A loop glycine, with no side chain to shield its backbone, was the most distinctive residue of this site on molbindin, a bacterial molybdate/tungstate-binding protein. The binder was a nanobody, numbered here sequentially along its chain. All structures and binding effects below were computed, not measured.

Target: MNISARNLLSGKVTTVRKGAINSEVELSLDGGETIAAVITNASLEEMGIKEGMEAFALVKAPLVIIAKGNTGLKFSARNVLQGTVKKIAQGSVNAEISIQLQGSGIITSIITKGSVAAMALQEGDQVSAIFKASSVILAVKA

Starting nanobody: DVQLQESGGGLVQAGGSLRLSCAASGSISDFRYLGWWRQAPGKEREFVARISTDGRPYLADSVKGRFTISIDSAENTLALQMNRLKPEDTAVYYCFALDSYTYWGQGTQVTVSS

Structure prediction before any mutation:
């Protein structure tokens, strides 16, 4: 797929909650994970998004926050996906973290090397991938 | 700190039914999702079903039409009604509750004999 976003996750639309200007759309992934996206009502109508459709969630890797273990915090971000660190690819300043979700999905985060060290993050760690519903771009087949 | 405890597992003949329950130490209405996973011997964990706190269920294709997930707010419990059980449904069943962190139960054994 010729798209620069590191995360492209396929799922089924299971909930559409229409608001006054924006709508929240929930996708279900094959492992039962839920991704919420907030899009304009205009986009919802133009794309023809309805429950039961296949759709894709796109998220830029730098917008994905990693939390290790139970932080004791509640997050306003709608998306909190549990997973296991599969790979840590170190660069000069940043590291690319691949997180295996409960199903087949993999989500990628980009964080600083300092964060990797401070968190003592390593392969096999149980983590949460955290990102805002407004940071999710939905795509459907044309 | 949330504690989850499953009950209702056991041995059942193929074609039979079981009802699993999951009791939570905190209010289940405080979670975004509640659900069930299972793990059969020698296999990876498999998603079974989840339900959002507004009552919207989602079931894996392998159990659609046979299993029903529900919340009983008065009893503060999550339930999984399992009908027309097959030997391949044999597994340890774990309930989970999700908010900003996922809490897991200890598991309950379901064995379906042919």
């Amino acid at each position: 797929m010729n798209i620069s976003a590191r995360n492209l996750l396929s799922g089924k639309v299971t909930t559409v909650r229409k608001g006054a200007i924006n709508s929240e759309v929930e996708l279900s992934l094959d492992g039962g994970e839920t991704i919420a996206a907030v899009i304009t009502n205009a986009s919802l109508e133009e794309m023809g998004i309805k429950e039961g459709m296949e759709a894709f969630a796109l998220v830029k890797a730098p917008l994905v926050i990693i939390a290790k273990g139970n932080t004791g915090l509640k997050f306003s971000a709608r998306n909190v996906l549990q997973g296991t660190v599969k790979k840590i690819a170190q660069g000069s300043v940043n590291a690319e973290i691949s997180i295996q979700l409960q199903g087949s999905g993999i989500i990628t985060s980009i964080i600083t090397k300092g964060s990797v060290a401070a968190m003592a993050l390593q392969e096999g760690d149980q983590v949460s991938a955290i990102f805002k519903a407004s940071s999710v771009i939905l795509a459907v087949k044309a | 700190d949330v504690q989850l405890q499953e009950s209702g597992g056991g041995l059942v003949q193929a074609g039979g039914s079981l009802r699993l329950s999951c009791a939570a130490s905190g209010s289940i209405s405080d979670f975004r999702y509640l659900g069930w996973w299972r793990q059969a011997p020698g296999k990876e964990r498999e998603f079974v079903a989840r339900i959002s706190t507004d009552g919207r269920p989602y079931l894996a294709d392998s159990v659609k039409g046979r299993f029903t997930i529900s919340i009983d707010s008065a009893e503060n419990t999550l339930a999984l009604q399992m009908n027309r059980l097959k030997p391949e449904d044999t597994a340890v069943y774990y309930c989970f509750a999700l908010d900003s962190y996922t809490y897991w139960g200890q598991g309950t054994q379901v064995t379906v004999s042919s």

That glycine, target G32, accepted a backbone hydrogen bond from binder R50 in CDR2, while CDR3 lay against target N70, K74, F75 and Q82. Each mutant was made from the best design so far, the reference, and compared with it.

## R32H+Y103S

R32H+Y103S ranked far lower than the starting nanobody. In CDR1, R32 had hydrogen-bonded to the backbone of target R78 despite their shared charge, while binder Y103 only grazed target N70. Both replacements were shorter, but the mutant could not be placed reliably, and neither could be singled out.

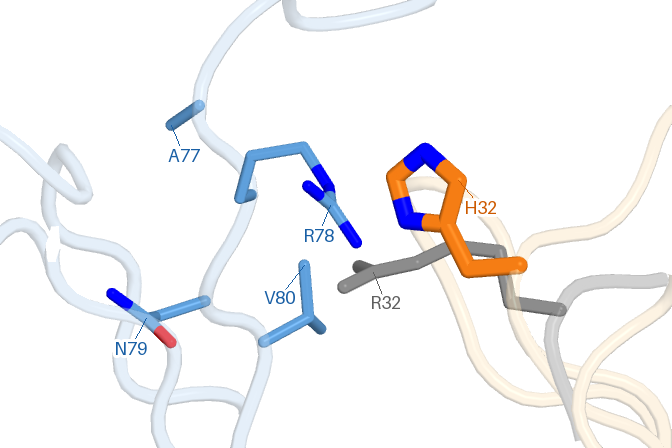
R32H near target A77, R78 and V80, with the old side chain gray, the new one orange and target residues blue. In every panel, a dashed line is a polar contact in that particular model; the description keeps to bonds found in a majority of the models.

## L98Q+D99Y

L98Q+D99Y improved predicted binding and became the reference. In CDR3, L98 had hardly reached target V80, whereas the glutamine amide hydrogen-bonded to its backbone. Binder position 99 exchanged a salt bridge with target K74 for packing against it, plausibly because a ring suits lysine's long hydrocarbon stem. Either mutation could have supplied the gain.

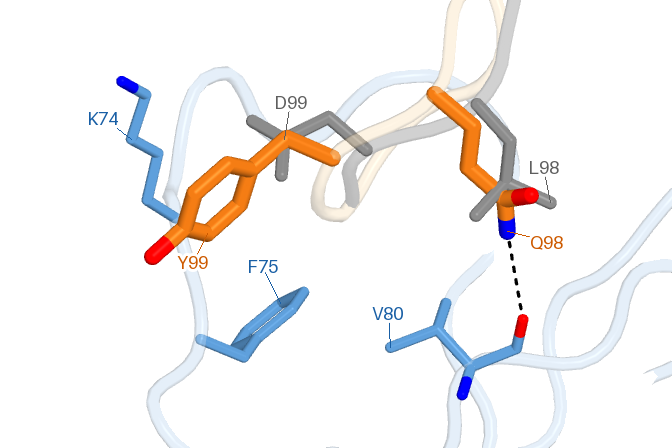
L98Q+D99Y beside target K74, F75 and V80.

## T102S+Y103V

The calculation strongly disfavored T102S+Y103V. Binder T102 and Y103 had only brushed target Q82 and N70, and the mutant gave no trustworthy complex. Such light contacts did not explain so large a drop.

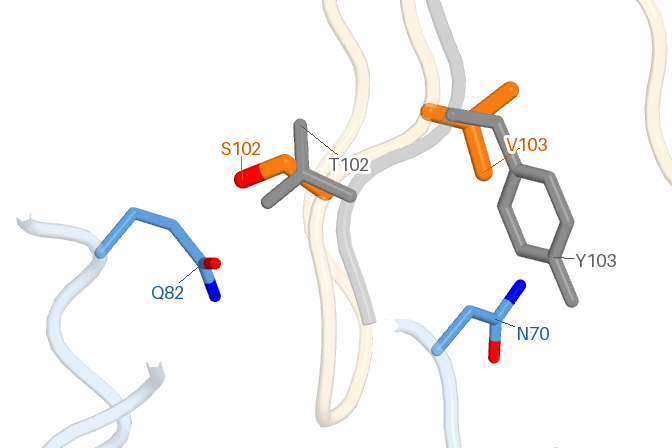
T102S+Y103V beside target N70 and Q82.

## R32S+T102L

Predicted binding was sharply reduced by R32S+T102L. Binder R32 had rested against target R78 and bonded to the backbone of target A77, which serine probably could not reach. Leucine also removed the hydroxyl of binder T102, near target Q82. No dependable arrangement emerged, and the effects could not be separated.

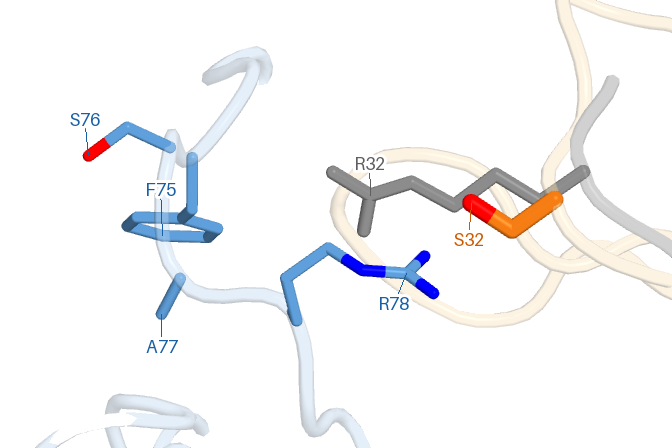
R32S alongside target F75 through R78.

## Y58D+Y99R

Y58D+Y99R was computed to be very unfavorable. Binder Y58 had covered target T14 and S28, and binder Y99 had leaned on target K74. The new geometry was uncertain, but losing both rings and bringing a positive charge near a lysine were plausible costs.

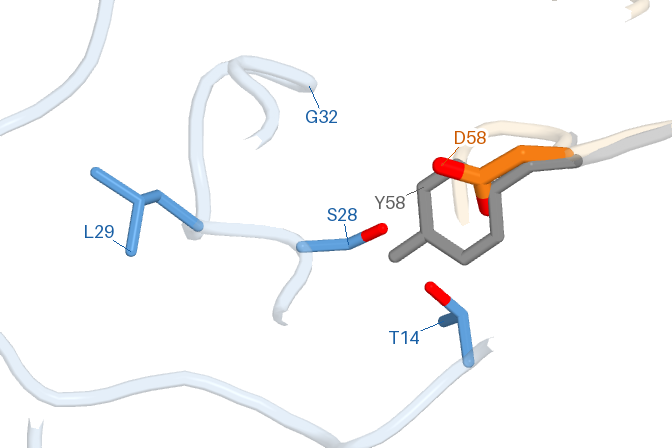
Y58D, overlaid on the reference pose, near target T14, S28 and G32.

## Y33H+R50H+R56E+Y58L

Y33H+R50H+R56E+Y58L ranked much lower. Binder Y33 had hydrogen-bonded to target E26, and binder R50 to target S28, T34 and G32. Binder R56 had formed a salt bridge with target E51, which glutamate would be expected to repel. With the binder's Y58 ring also gone and no credible placement, the cause remained unresolved.

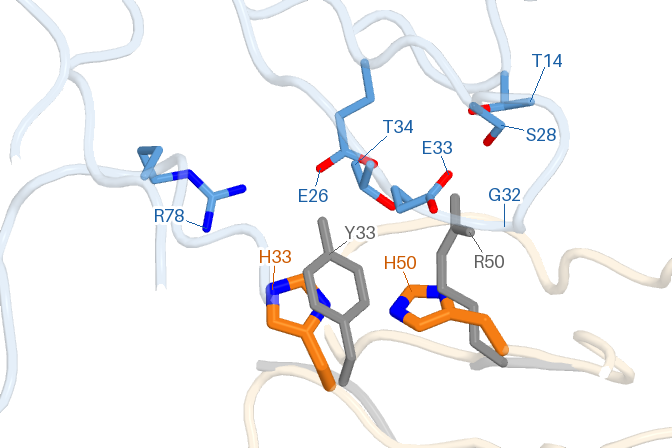
R50H and Y33H, overlaid on the reference pose, near target E26, S28, G32 and T34.

## Y101W

Y101W left predicted binding essentially unchanged and was not kept. The larger ring preserved tyrosine's contacts with target G69 and N70 and extended to Q82. However, binder Q98 lost its hydrogen bond to target V80, perhaps offsetting the added packing.

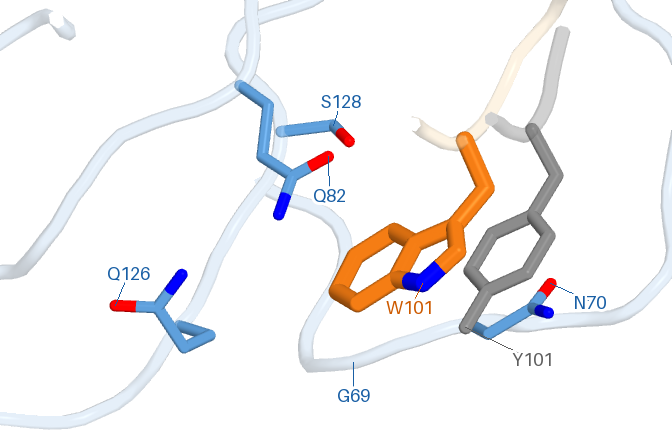
Y101W among target G69, N70 and Q82.

## R50K+Y99F

R50K+Y99F was favored by the calculation and carried forward. Lysine retained arginine's hydrogen bonds to target S28, T34 and G32, added one to the target's E33 backbone, and settled against the glycine. Binder F99 still lay on target K74, so that contact needed no hydroxyl. Although more changed around the binder's lysine, the pair did not isolate its contribution.

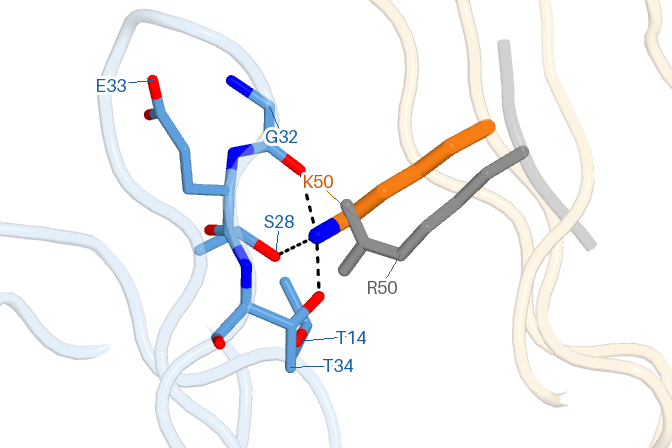
R50K facing target S28, G32, E33 and T34.

## K50S+S100N

With K50S+S100N, predicted binding was greatly reduced. Serine was probably too short to replace binder K50's hydrogen bonds. Binder S100 had fitted against target F75 and V80, bonding to the former's backbone, and asparagine may have crowded that spot. No reliable structure was available to check either idea.

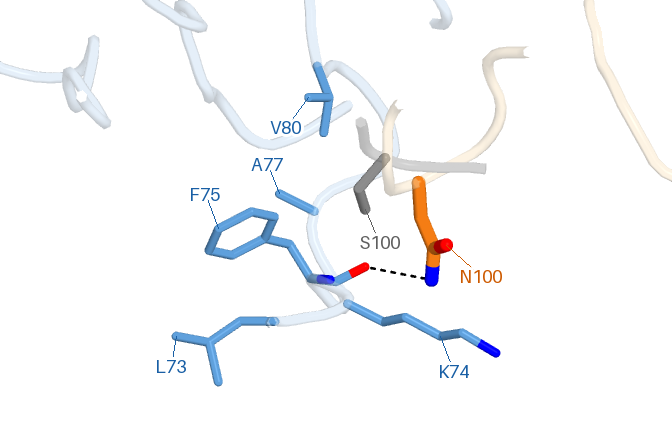
S100N near target L73, F75 and V80.

## Y101W+T102I

Y101W+T102I ranked about level with the reference, which stayed in place. Tryptophan added contact with target Q82 and Q126. Threonine had hydrogen-bonded to target Q82; isoleucine did so through its backbone while nestling against target Q82 and Q102. Possibly cancelling these gains, binder Y33 and Q98 lost their hydrogen bonds to target E26 and V80.

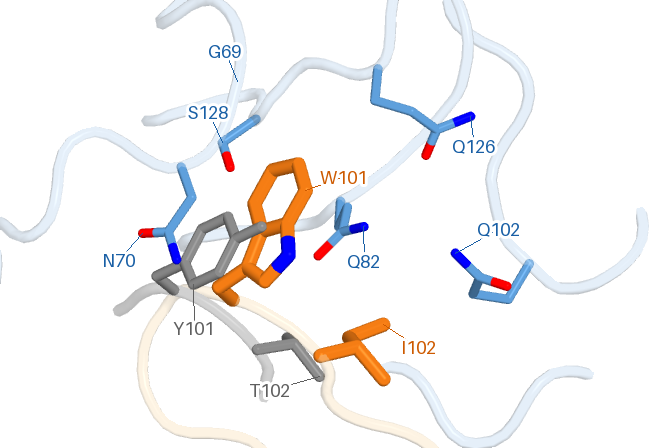
Y101W+T102I among target N70, Q82, Q102 and Q126.

## F99Y+Y101W

F99Y+Y101W was computed to be unfavorable. The ring at binder 99 stayed on target K74, and tryptophan again reached target Q82 and Q126. Between them, binder S100 moved its hydrogen bond from target F75 to L73 and left V80, while binder Y33 lost target E26. These shifts may have outweighed the broader ring contact.

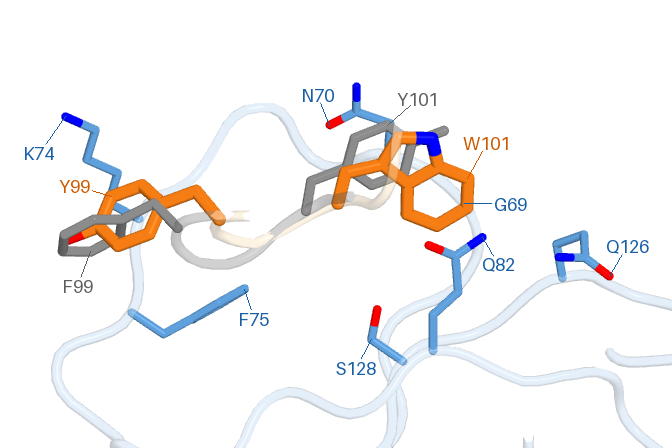
F99Y+Y101W beside target N70, K74, Q82 and Q126.

## K50R+Y101W

K50R+Y101W was computed to be roughly neutral and was not adopted. Arginine held the hydrogen bonds to target S28, T34 and G32, but gave up lysine's bond to target E33 and its snug fit on the glycine. Tryptophan gained target Q82. The effects could have been small or opposed.

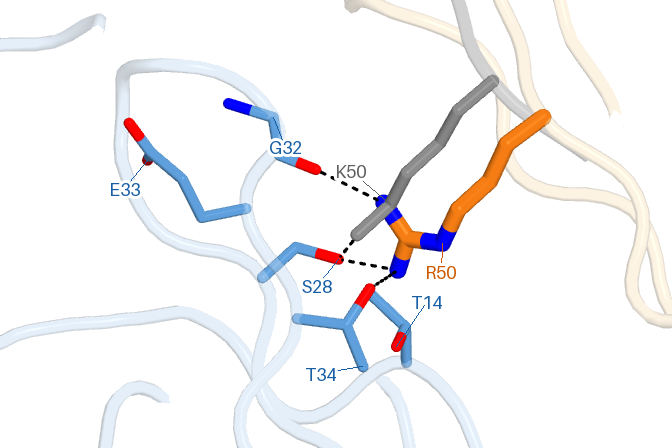
K50R near target S28, G32, E33 and T34.

## Y33L+F99Y+Y101W+T102I

Y33L+F99Y+Y101W+T102I ranked higher and became the reference. Leucine gave up tyrosine's contacts with target E26 and T34 and only skimmed target G32. Binder Y99 remained on target K74, while binder W101 and I102 spread over target Q82, Q102 and Q126.

Y101W+T102I had been neutral on the same reference, implicating Y33L, F99Y or both in this setting. Since binder Y33 had lost its hydrogen bond in that earlier mutant, a smaller nonpolar residue may have fitted better.

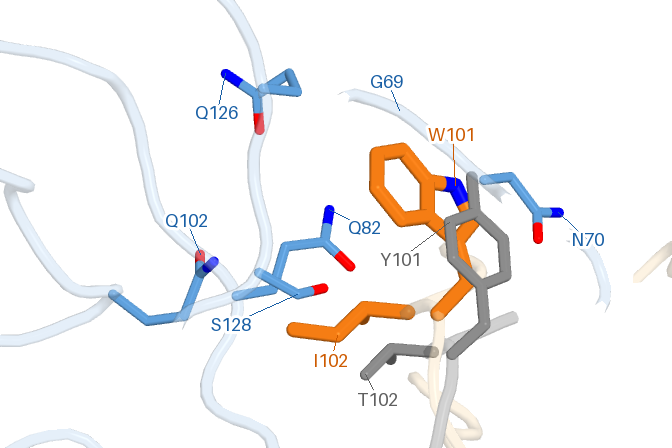
Y101W and T102I against target G69, Q82, Q102 and Q126.

## R56T+Y99V+S100G+Y103L

R56T+Y99V+S100G+Y103L was heavily disfavored by the calculation. The old side chains had provided, respectively, a salt bridge to target E51, packing against target K74, and hydrogen bonds to target L73 and N70. The replacements dropped the charge, rings and CDR3 hydroxyls, and glycine may have loosened the loop. No convincing complex resulted.

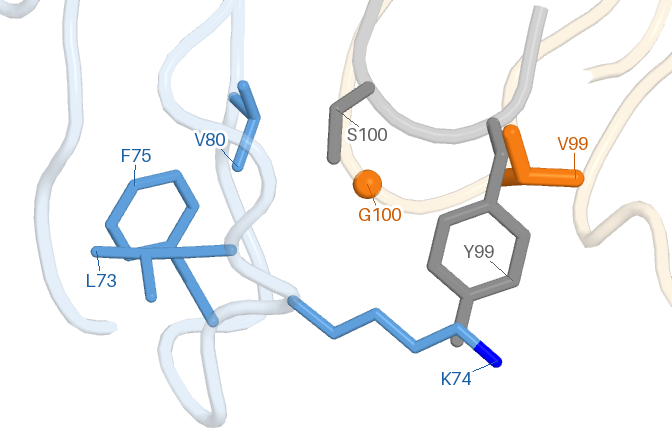
S100G and Y99V near target L73, K74 and F75.

## Q98I

Q98I reduced predicted binding. By then, glutamine only lightly touched target V80 and Q82, and isoleucine just grazed the latter. Binder I102 lost its backbone hydrogen bond to target Q82, suggesting that the branched side chain disturbed the shape of CDR3.

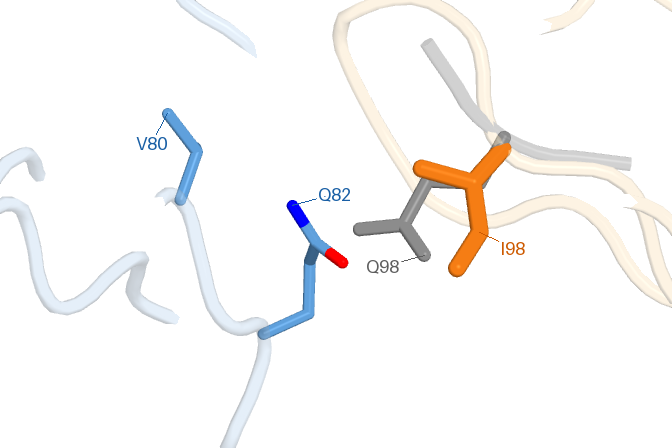
Q98I beside target V80 and Q82.

## K50R

K50R alone was computed to be favorable and was kept. Like lysine, arginine bonded to target S28 and G32 and lay against the glycine, although the bond to target T34 disappeared. Meanwhile binder L33 met target T34, binder Y58 met target G32, and binder R32 bonded to the backbone of target R78. The benefit may have come from this surrounding fit, consistent with arginine showing no clear advantage in earlier combinations.

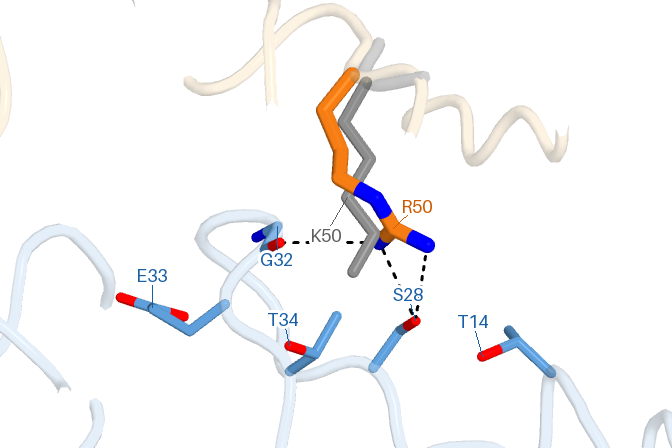
K50R against target S28, G32 and T34.

## What the target wanted

That mutant was the best overall and ranked far higher than the start, differing from it by Y33L+L98Q+D99Y+Y101W+T102I.

Final nanobody: DVQLQESGGGLVQAGGSLRLSCAASGSISDFRLLGWWRQAPGKEREFVARISTDGRPYLADSVKGRFTISIDSAENTLALQMNRLKPEDTAVYYCFAQYSWIYWGQGTQVTVSS

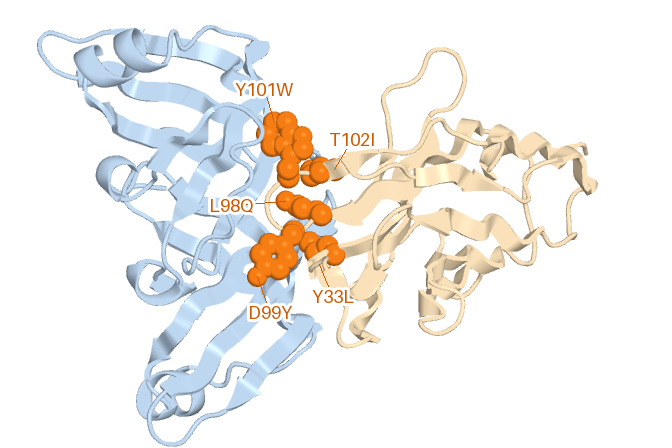
The final complex, with the target pale blue, the binder pale orange and side chains changed from the start as orange spheres.

The predictions favored a long, positive hydrogen-bond donor at binder 50, facing target S28 and the exposed G32 backbone, with arginine preferred in the final context. Binder R32, R56 and Y58 persisted around it, although they were only ever mutated alongside other positions. Binder W37, F47 and D54 also made contact but went untested.

In CDR3, the calculations favored glutamine over isoleucine at 98, an aromatic ring at 99 against target K74, and retention of S100 and Y103. Bulky W101 and I102 covered the target's glutamines, but improved predicted binding only together with binder L33 and Y99.

The predictions argued against combinations that shortened the binder's basic side chains, stripped its rings at 58, 99 or 103, or introduced like charges opposite target E51 or K74.